Substitutions in a minibinder against a WYL domain-containing protein

The binder covered a patch of strands and loops on its target, a WYL domain-containing protein from Betaproteobacteria. This surface combined exposed tyrosine rings and small aliphatic side chains with positively charged lysines and arginines. The 67-residue binder met it with helix 1, the loop preceding that helix, and the end of helix 3. All structures and effects on binding described here came from computer prediction, not from experiment.

Target sequence: MEMEEKICKAIHEKKLLGFYYQGHYRIVEPHIYGISVDDRQLLGYQVAGKSANDKILSWRRFKLSEIHYLKVRSRKFAGARQSGEPKAWERYIAIVE

Starting binder sequence: NDEFTEYVDEENLSEEDLDVLSIGLRRAIERGVETEEEARAAIRELIREHPGKRALGRVLLQIFRDR

Each variant was made from, and compared with, the best design up to that point, called the template. All substitutions were in the binder.

The first variant changed glutamate 11 to tyrosine. This loop glutamate lay against the target's Arg73 and Arg75, with a salt bridge to the former and a backbone hydrogen bond to the latter. The predicted verdict was that binding worsened greatly. The variant could not be placed reliably on the target, perhaps because a bulky, neutral ring was a poor substitute for a carboxylate beside arginines.

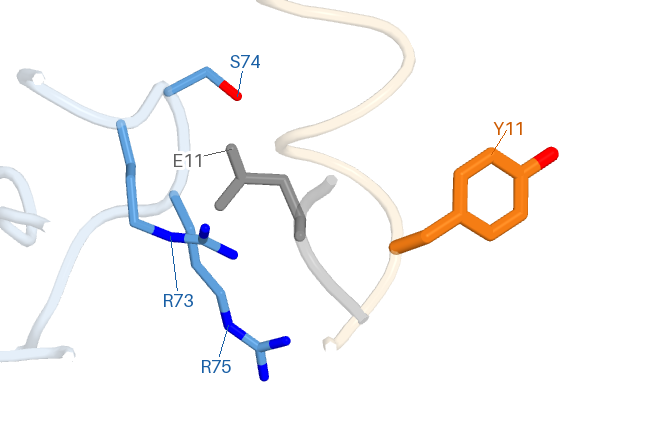
Glutamate 11 to tyrosine near target Arg73, Ser74 and Arg75, with the old side chain in gray, the new one in orange and target residues in blue. Dashes in these pictures mark polar contacts in a single prediction; some don't hold up in repeat predictions, and the text doesn't count them.

The next variant changed arginine 26 to tyrosine, at a helix 1 position that rested against the target's Tyr20. This form was predicted to grip the target far less tightly. The new ring still met Tyr20, so the contacts did not explain the loss.

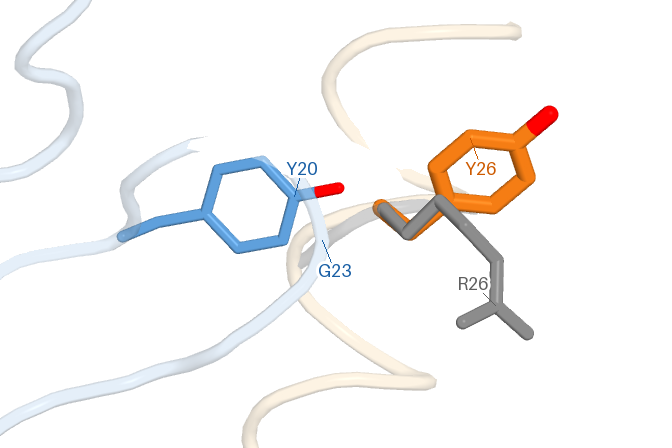
Arginine 26 to tyrosine, with target Tyr20 and Gly23.

Asparagine 12 to tyrosine was combined with alanine 28 to phenylalanine. The loop asparagine had no lasting contact with the target, and the alanine, in helix 1, only grazed the target's Tyr69. Predicted affinity stood above that of the template. Tyr12 now lay against the target's Arg75 and Phe28 against its Tyr69. Either ring could have helped by covering more surface, and this variant alone could not separate them. It became the template, carrying both substitutions forward.

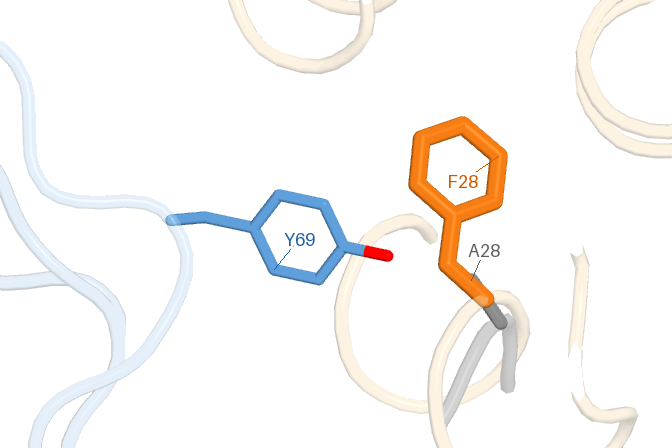
Alanine 28 to phenylalanine, with target Tyr69.

Glutamate 11 to leucine was paired with isoleucine 29 to tyrosine. In the new template, Glu11 kept its salt bridge to the target's Arg73 and also hydrogen-bonded to Ser74 and the backbone of Ser74 and Arg75. Ile29, in helix 1, touched the target's Tyr20, His68 and Tyr69. With these swaps, the design was predicted to be a much weaker binder. Leu11 held on only to Arg75, while Tyr29 stayed against Tyr20 and His68 and made a backbone hydrogen bond to Tyr69. The lost polar contacts of the loop were a plausible cause, although the larger residue at 29 may have contributed.

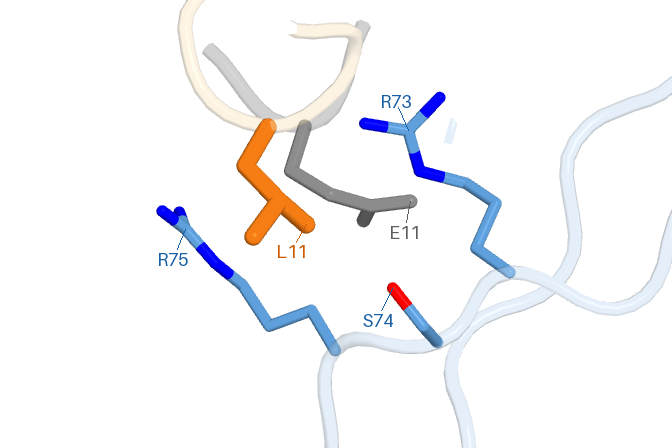
Glutamate 11 to leucine, with target Arg73, Ser74 and Arg75.

Phenylalanine 28 to serine replaced the ring that lay against the target's Tyr69. Modelled binding suffered severely. Serine hardly reached Tyr69, and elsewhere binder Asp19 lost its packing against target Lys50, and binder Asp66 its salt bridge to target Lys71. Because this substitution was made alone, it suggested that nonpolar bulk at position 28 helped seat the binder.

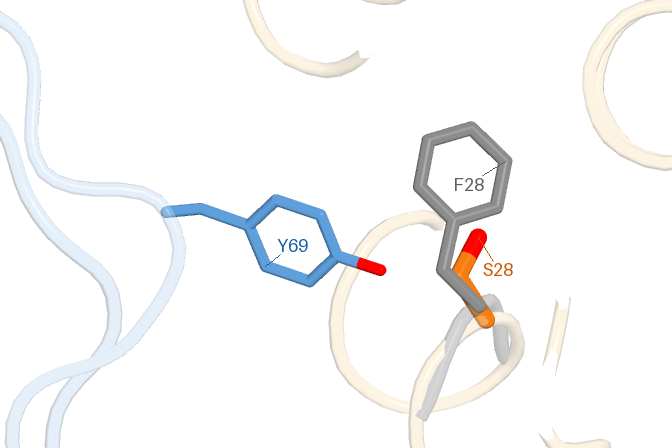
Phenylalanine 28 to serine, with target Tyr69.

Glutamate 10 to valine accompanied glutamate 11 to aspartate. Glu10 formed a salt bridge with the target's Lys71 and a backbone hydrogen bond to Arg73, while Glu11 engaged the stretch from Arg73 to Arg75. The computed verdict was that binding worsened. Val10 kept only the backbone bond. Asp11 preserved the Arg73 salt bridge and touched Arg75 but lost the hydrogen bonds, and binder Tyr12 left Arg75. Removing one charge and shortening the reach of the other may both have mattered.

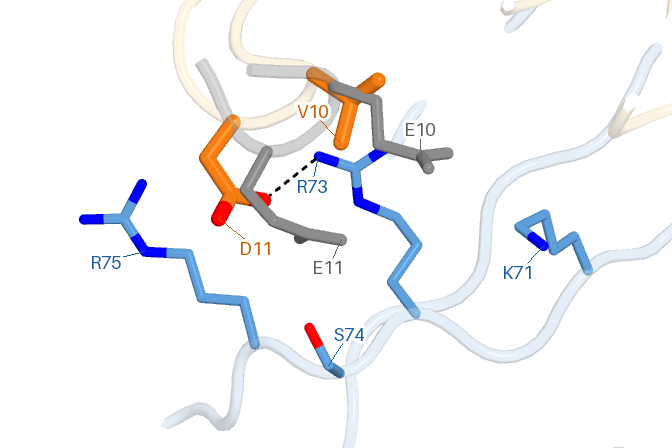
Glutamate 10 to valine and glutamate 11 to aspartate, with target Lys71, Arg73, Ser74 and Arg75.

Another variant changed glutamate 11 to serine and leucine 18 to arginine. The glutamate paired with the target's Arg73, and the leucine, in helix 1, nestled against the target's Tyr25, Ile27 and Ala48. This form was expected to hold the target far less tightly. No dependable binding arrangement emerged. Losing the carboxylate or pushing a charge into a nonpolar patch could each have been responsible.

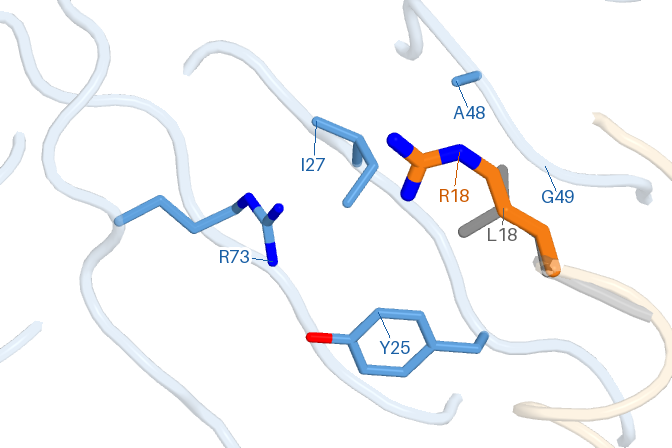
Leucine 18 to arginine, overlaid on the template's pose, with target Tyr25, Ile27, Ala48, Gly49 and Arg73.

Serine 22 to asparagine and leucine 25 to valine both altered helix 1. Ser22 touched the target's His24 and hydrogen-bonded to the backbone of its Tyr25, while Leu25 sat against the target's Tyr20, Tyr25 and Tyr69. Computed affinity fell far below that of the template. The position of the binder became uncertain. Asparagine may have been too large for the close approach to the backbone, or valine too short to reach the rings.

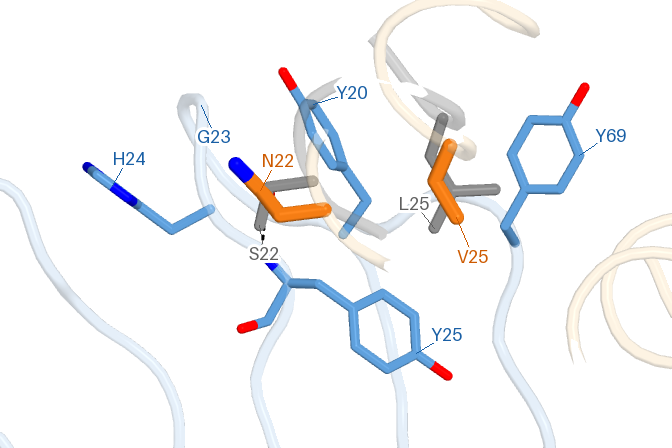
Serine 22 to asparagine and leucine 25 to valine, with target Tyr20, Gly23, His24, Tyr25 and Tyr69.

Aspartate 66 to glutamine changed a helix 3 residue that had a salt bridge to the target's Lys71 and a backbone hydrogen bond to its Lys6. The swap gave a weaker binder in the prediction. Gln66 kept the backbone bond and still touched Lys71, but without the charge pairing. Binder Glu11 also lost its packing against target Arg75 and its bonds to the backbone of Ser74 and Arg75, so the cost may have arisen partly in that distant loop.

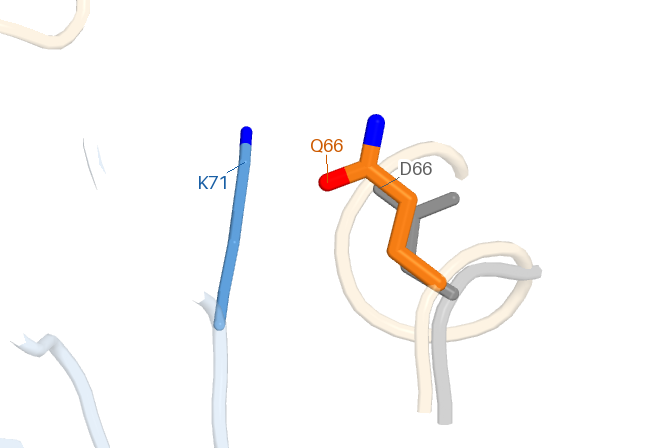
Aspartate 66 to glutamine, with target Lys71.

Glutamate 11 to asparagine was tested with aspartate 19 to tryptophan. The old residues formed salt bridges with the target's Arg73 and, from helix 1, its Lys50, respectively. Predicted binding suffered. Asn11 retained hydrogen bonds to Ser74 and Arg75 but lost Arg73, and Trp19 found no stable partner. The result was consistent with a preference for acids opposite these basic residues, although the share of each substitution was unknown.

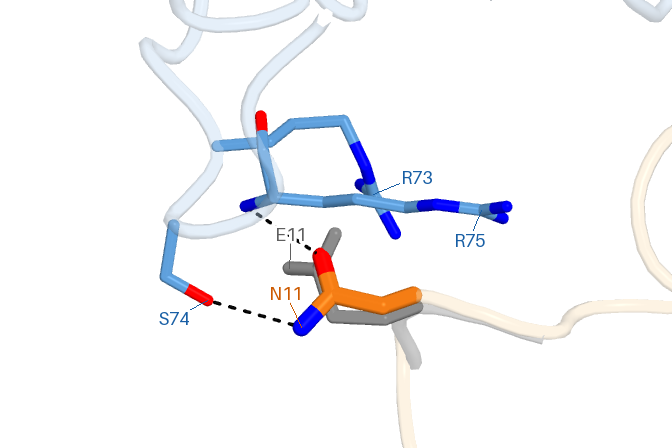
Glutamate 11 to asparagine, with target Arg73, Ser74 and Arg75.

Leucine 21 to alanine was combined with phenylalanine 28 to valine. These helix 1 residues leaned on the target's Tyr25 and Tyr69, respectively. The modelled verdict was that binding worsened sharply. Ala21 made no persistent contact and Val28 only brushed Tyr69, so both smaller side chains probably left aromatic surface uncovered.

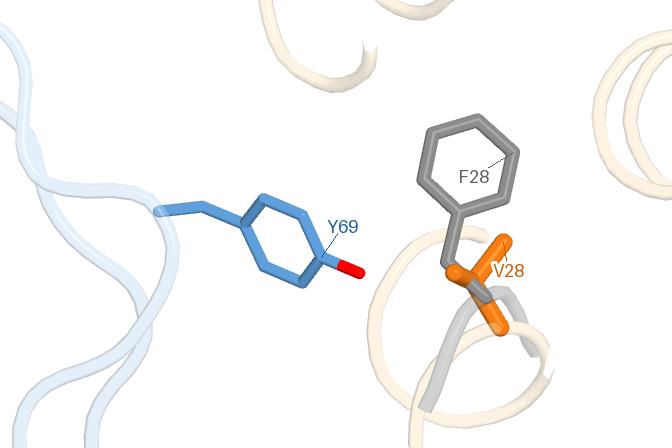
Phenylalanine 28 to valine, with target Tyr69.

Leucine 25 to glutamine altered only the residue lying among the target's Tyr20, Tyr25 and Tyr69. The glutamine form was predicted to grip much less tightly. It could not be positioned on the target with any certainty. Glutamine is not far from leucine in size, which pointed to its polar amide as the likely problem among the rings.

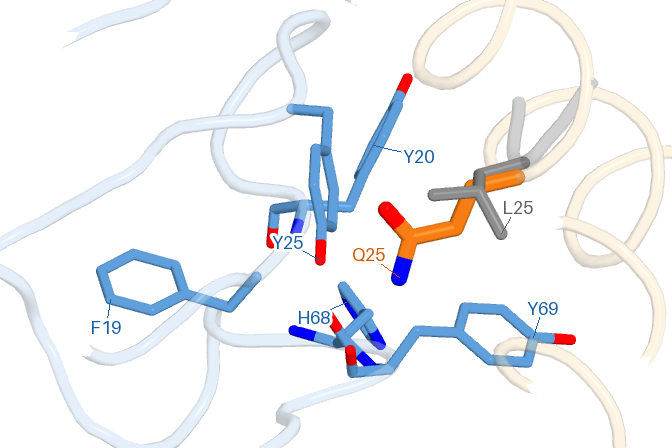
Leucine 25 to glutamine, overlaid on the template's pose, with target Phe19, Tyr20, Tyr25, His68 and Tyr69.

Phenylalanine 28 to leucine again replaced the ring facing the target's Tyr69. Expected affinity stood about level with that of the template. Leucine maintained the contact with Tyr69, and binder Arg26 gained a hydrogen bond to the backbone of target Gly23. Taken with the serine and valine variants, this suggested that position 28 needed sufficient nonpolar reach but not necessarily a ring. The template kept Phe28.

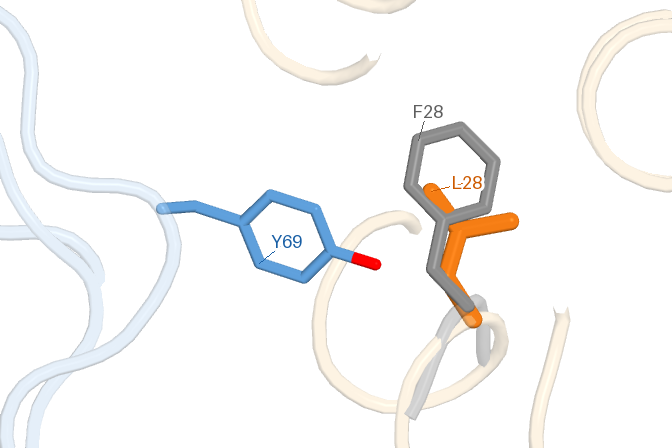
Phenylalanine 28 to leucine, with target Tyr69.

Leucine 18 to valine shortened the side chain that met the target's Tyr25, Ile27 and Ala48. With this swap, the design was computed to be a weaker binder. Valine touched only Tyr25. Nonpolar character alone therefore seemed insufficient, and the length of leucine was probably needed to reach Ile27 and Ala48.

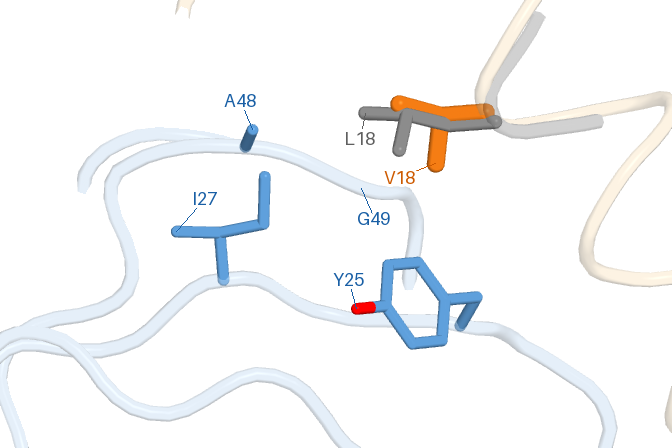
Leucine 18 to valine, with target Tyr25, Ile27, Ala48 and Gly49.

Glutamate 15 to lysine was paired with leucine 25 to aspartate. Glu15, in helix 1, hydrogen-bonded to the backbone of the target's Gly49, and Leu25 occupied the tyrosine cluster. Binding suffered heavily in the prediction. No trustworthy complex was obtained. Burying a carboxylate among the rings was probably costly, as the glutamine variant had suggested for polar groups, but the charge reversal near target Lys50 could also have contributed.

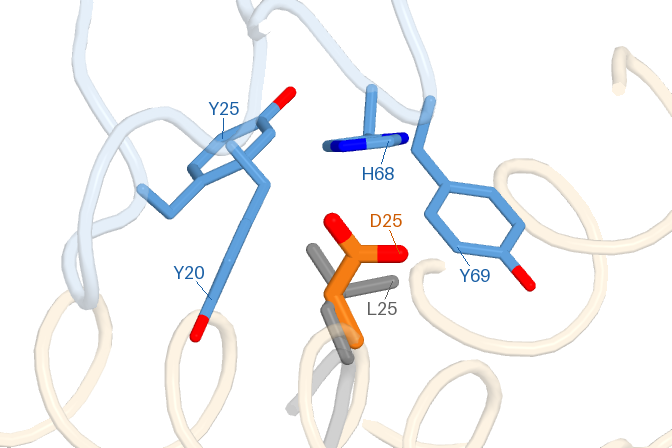
Leucine 25 to aspartate, overlaid on the template's pose, with target Tyr20, Tyr25, His68 and Tyr69.

Leucine 13 to alanine accompanied leucine 21 to glutamate. Leu13, in the loop, had no consistent target contact, whereas Leu21 rested on the target's Tyr25. The predicted verdict was that binding worsened greatly. The binder's placement was again unreliable. A charge against the tyrosine ring was a plausible cause, although an effect of Ala13 on the binder's own structure could not be excluded.

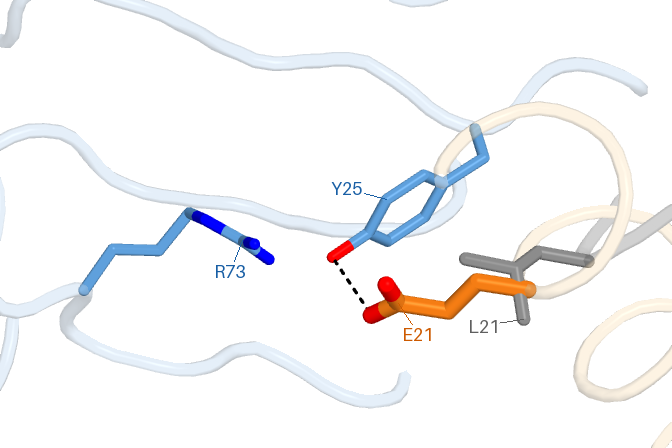
Leucine 21 to glutamate, with target Tyr25 and Arg73.

Isoleucine 63 to methionine changed a helix 3 residue that touched the target's Tyr25 and Tyr69. The methionine form was predicted to grip the target more tightly. Met63 contacted only Tyr25, while binder Tyr12 left target Arg75 and binder Asp66 lost its bonds to target Lys6 and Lys71. The flexible, unbranched side chain may have fitted Tyr25 better, but the contacts did not account for the gain. Those of Tyr12 and Asp66 were apparently dispensable in this setting. The variant became the template.

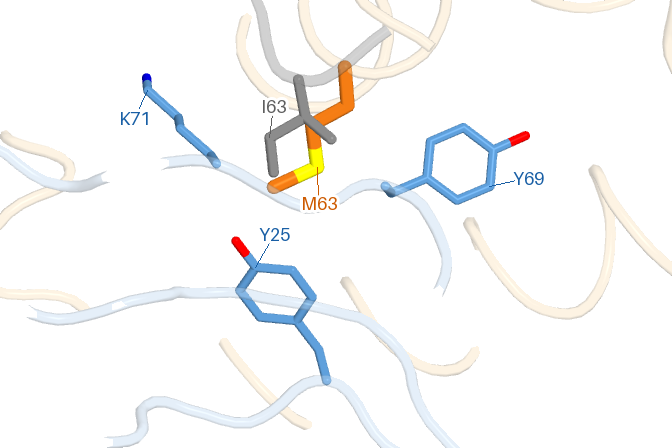
Isoleucine 63 to methionine, with target Tyr25, Tyr69 and Lys71.

Glutamate 10 to glutamine was then combined with leucine 25 to arginine. Glu10 paired with the target's Lys71 and made a backbone bond to Arg73, and Leu25 still lay against the target's Tyr20, Tyr25 and Tyr69. Modelled affinity stood far below that of the template. The variant had no well-defined position on the target. A long, charged side chain probably suited the cluster poorly, though neutralizing Glu10 may have added to the loss.

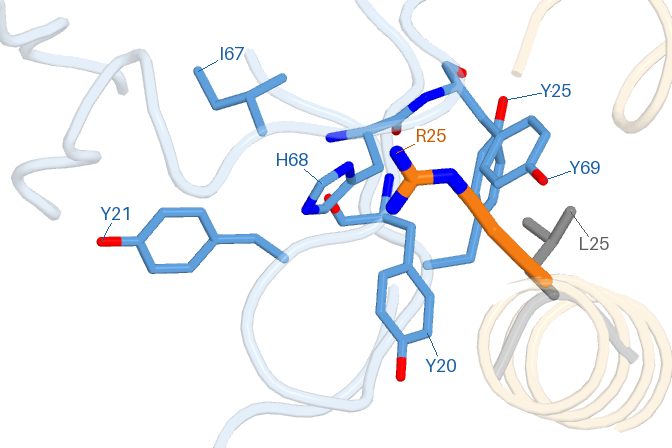
Leucine 25 to arginine, overlaid on the template's pose, with target Tyr20, Tyr21, Tyr25, Ile67, His68 and Tyr69.

Phenylalanine 64 to tryptophan was made with arginine 67 to leucine. Phe64, in helix 3, only skimmed the target's Tyr69, and the C-terminal Arg67 lay against the same ring. These swaps gave a much weaker predicted binder. Both new residues touched Tyr69 much as the old ones had, leaving the decline unexplained by the contacts.

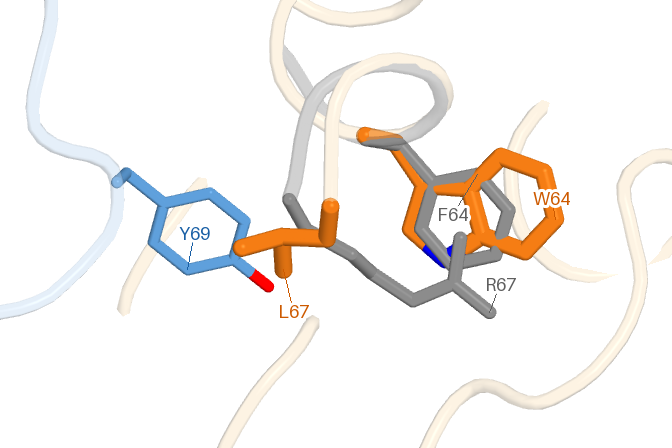
Phenylalanine 64 to tryptophan and arginine 67 to leucine, with target Tyr69.

The best design overall carried asparagine 12 to tyrosine, alanine 28 to phenylalanine and isoleucine 63 to methionine. It was predicted to bind better than the starting design, and its interface was modelled with confidence.

Final binder sequence: NDEFTEYVDEEYLSEEDLDVLSIGLRRFIERGVETEEEARAAIRELIREHPGKRALGRVLLQMFRDR

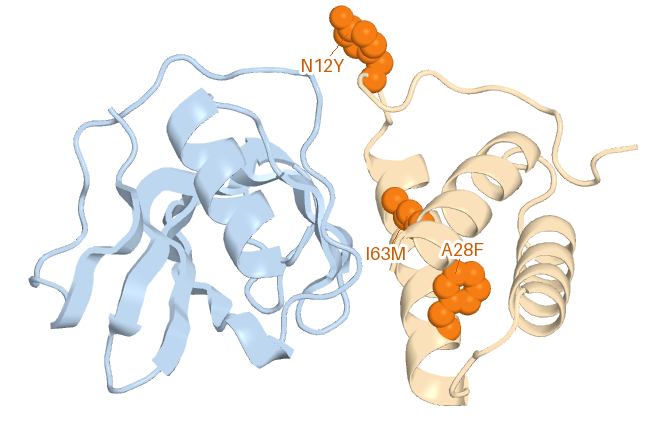
The final complex, with the target in pale blue, the binder in pale orange and side chains that differ from the start as orange spheres.

The predictions favored a nonpolar binder face over the target's Tyr20, Tyr25 and Tyr69. Leucine was preferred at binder position 25, within that cluster, and at position 18, where it reached target Ile27 and Ala48. Phenylalanine or leucine suited position 28, and methionine was favored over isoleucine at 63. Leu21 and Ile29 completed this face, and Ser22 bonded to the target's backbone, although these were changed only in combination with other residues.

Around this core, the predictions favored acidic side chains facing the target's basic ones. The clearest case was binder Glu11 at target Arg73 to Arg75, with less direct support for Glu10 at Lys71, Asp19 at Lys50 and Glu15 at the Gly49 backbone. Aspartate was preferred to glutamine at 66, although its salt bridge was absent from the best design. The predictions argued against polar, charged or shortened side chains in the nonpolar face, and against removing the loop's negative charges. Added aromatic bulk was not a general remedy, since tyrosine at binder position 11 or 26 greatly weakened predicted binding.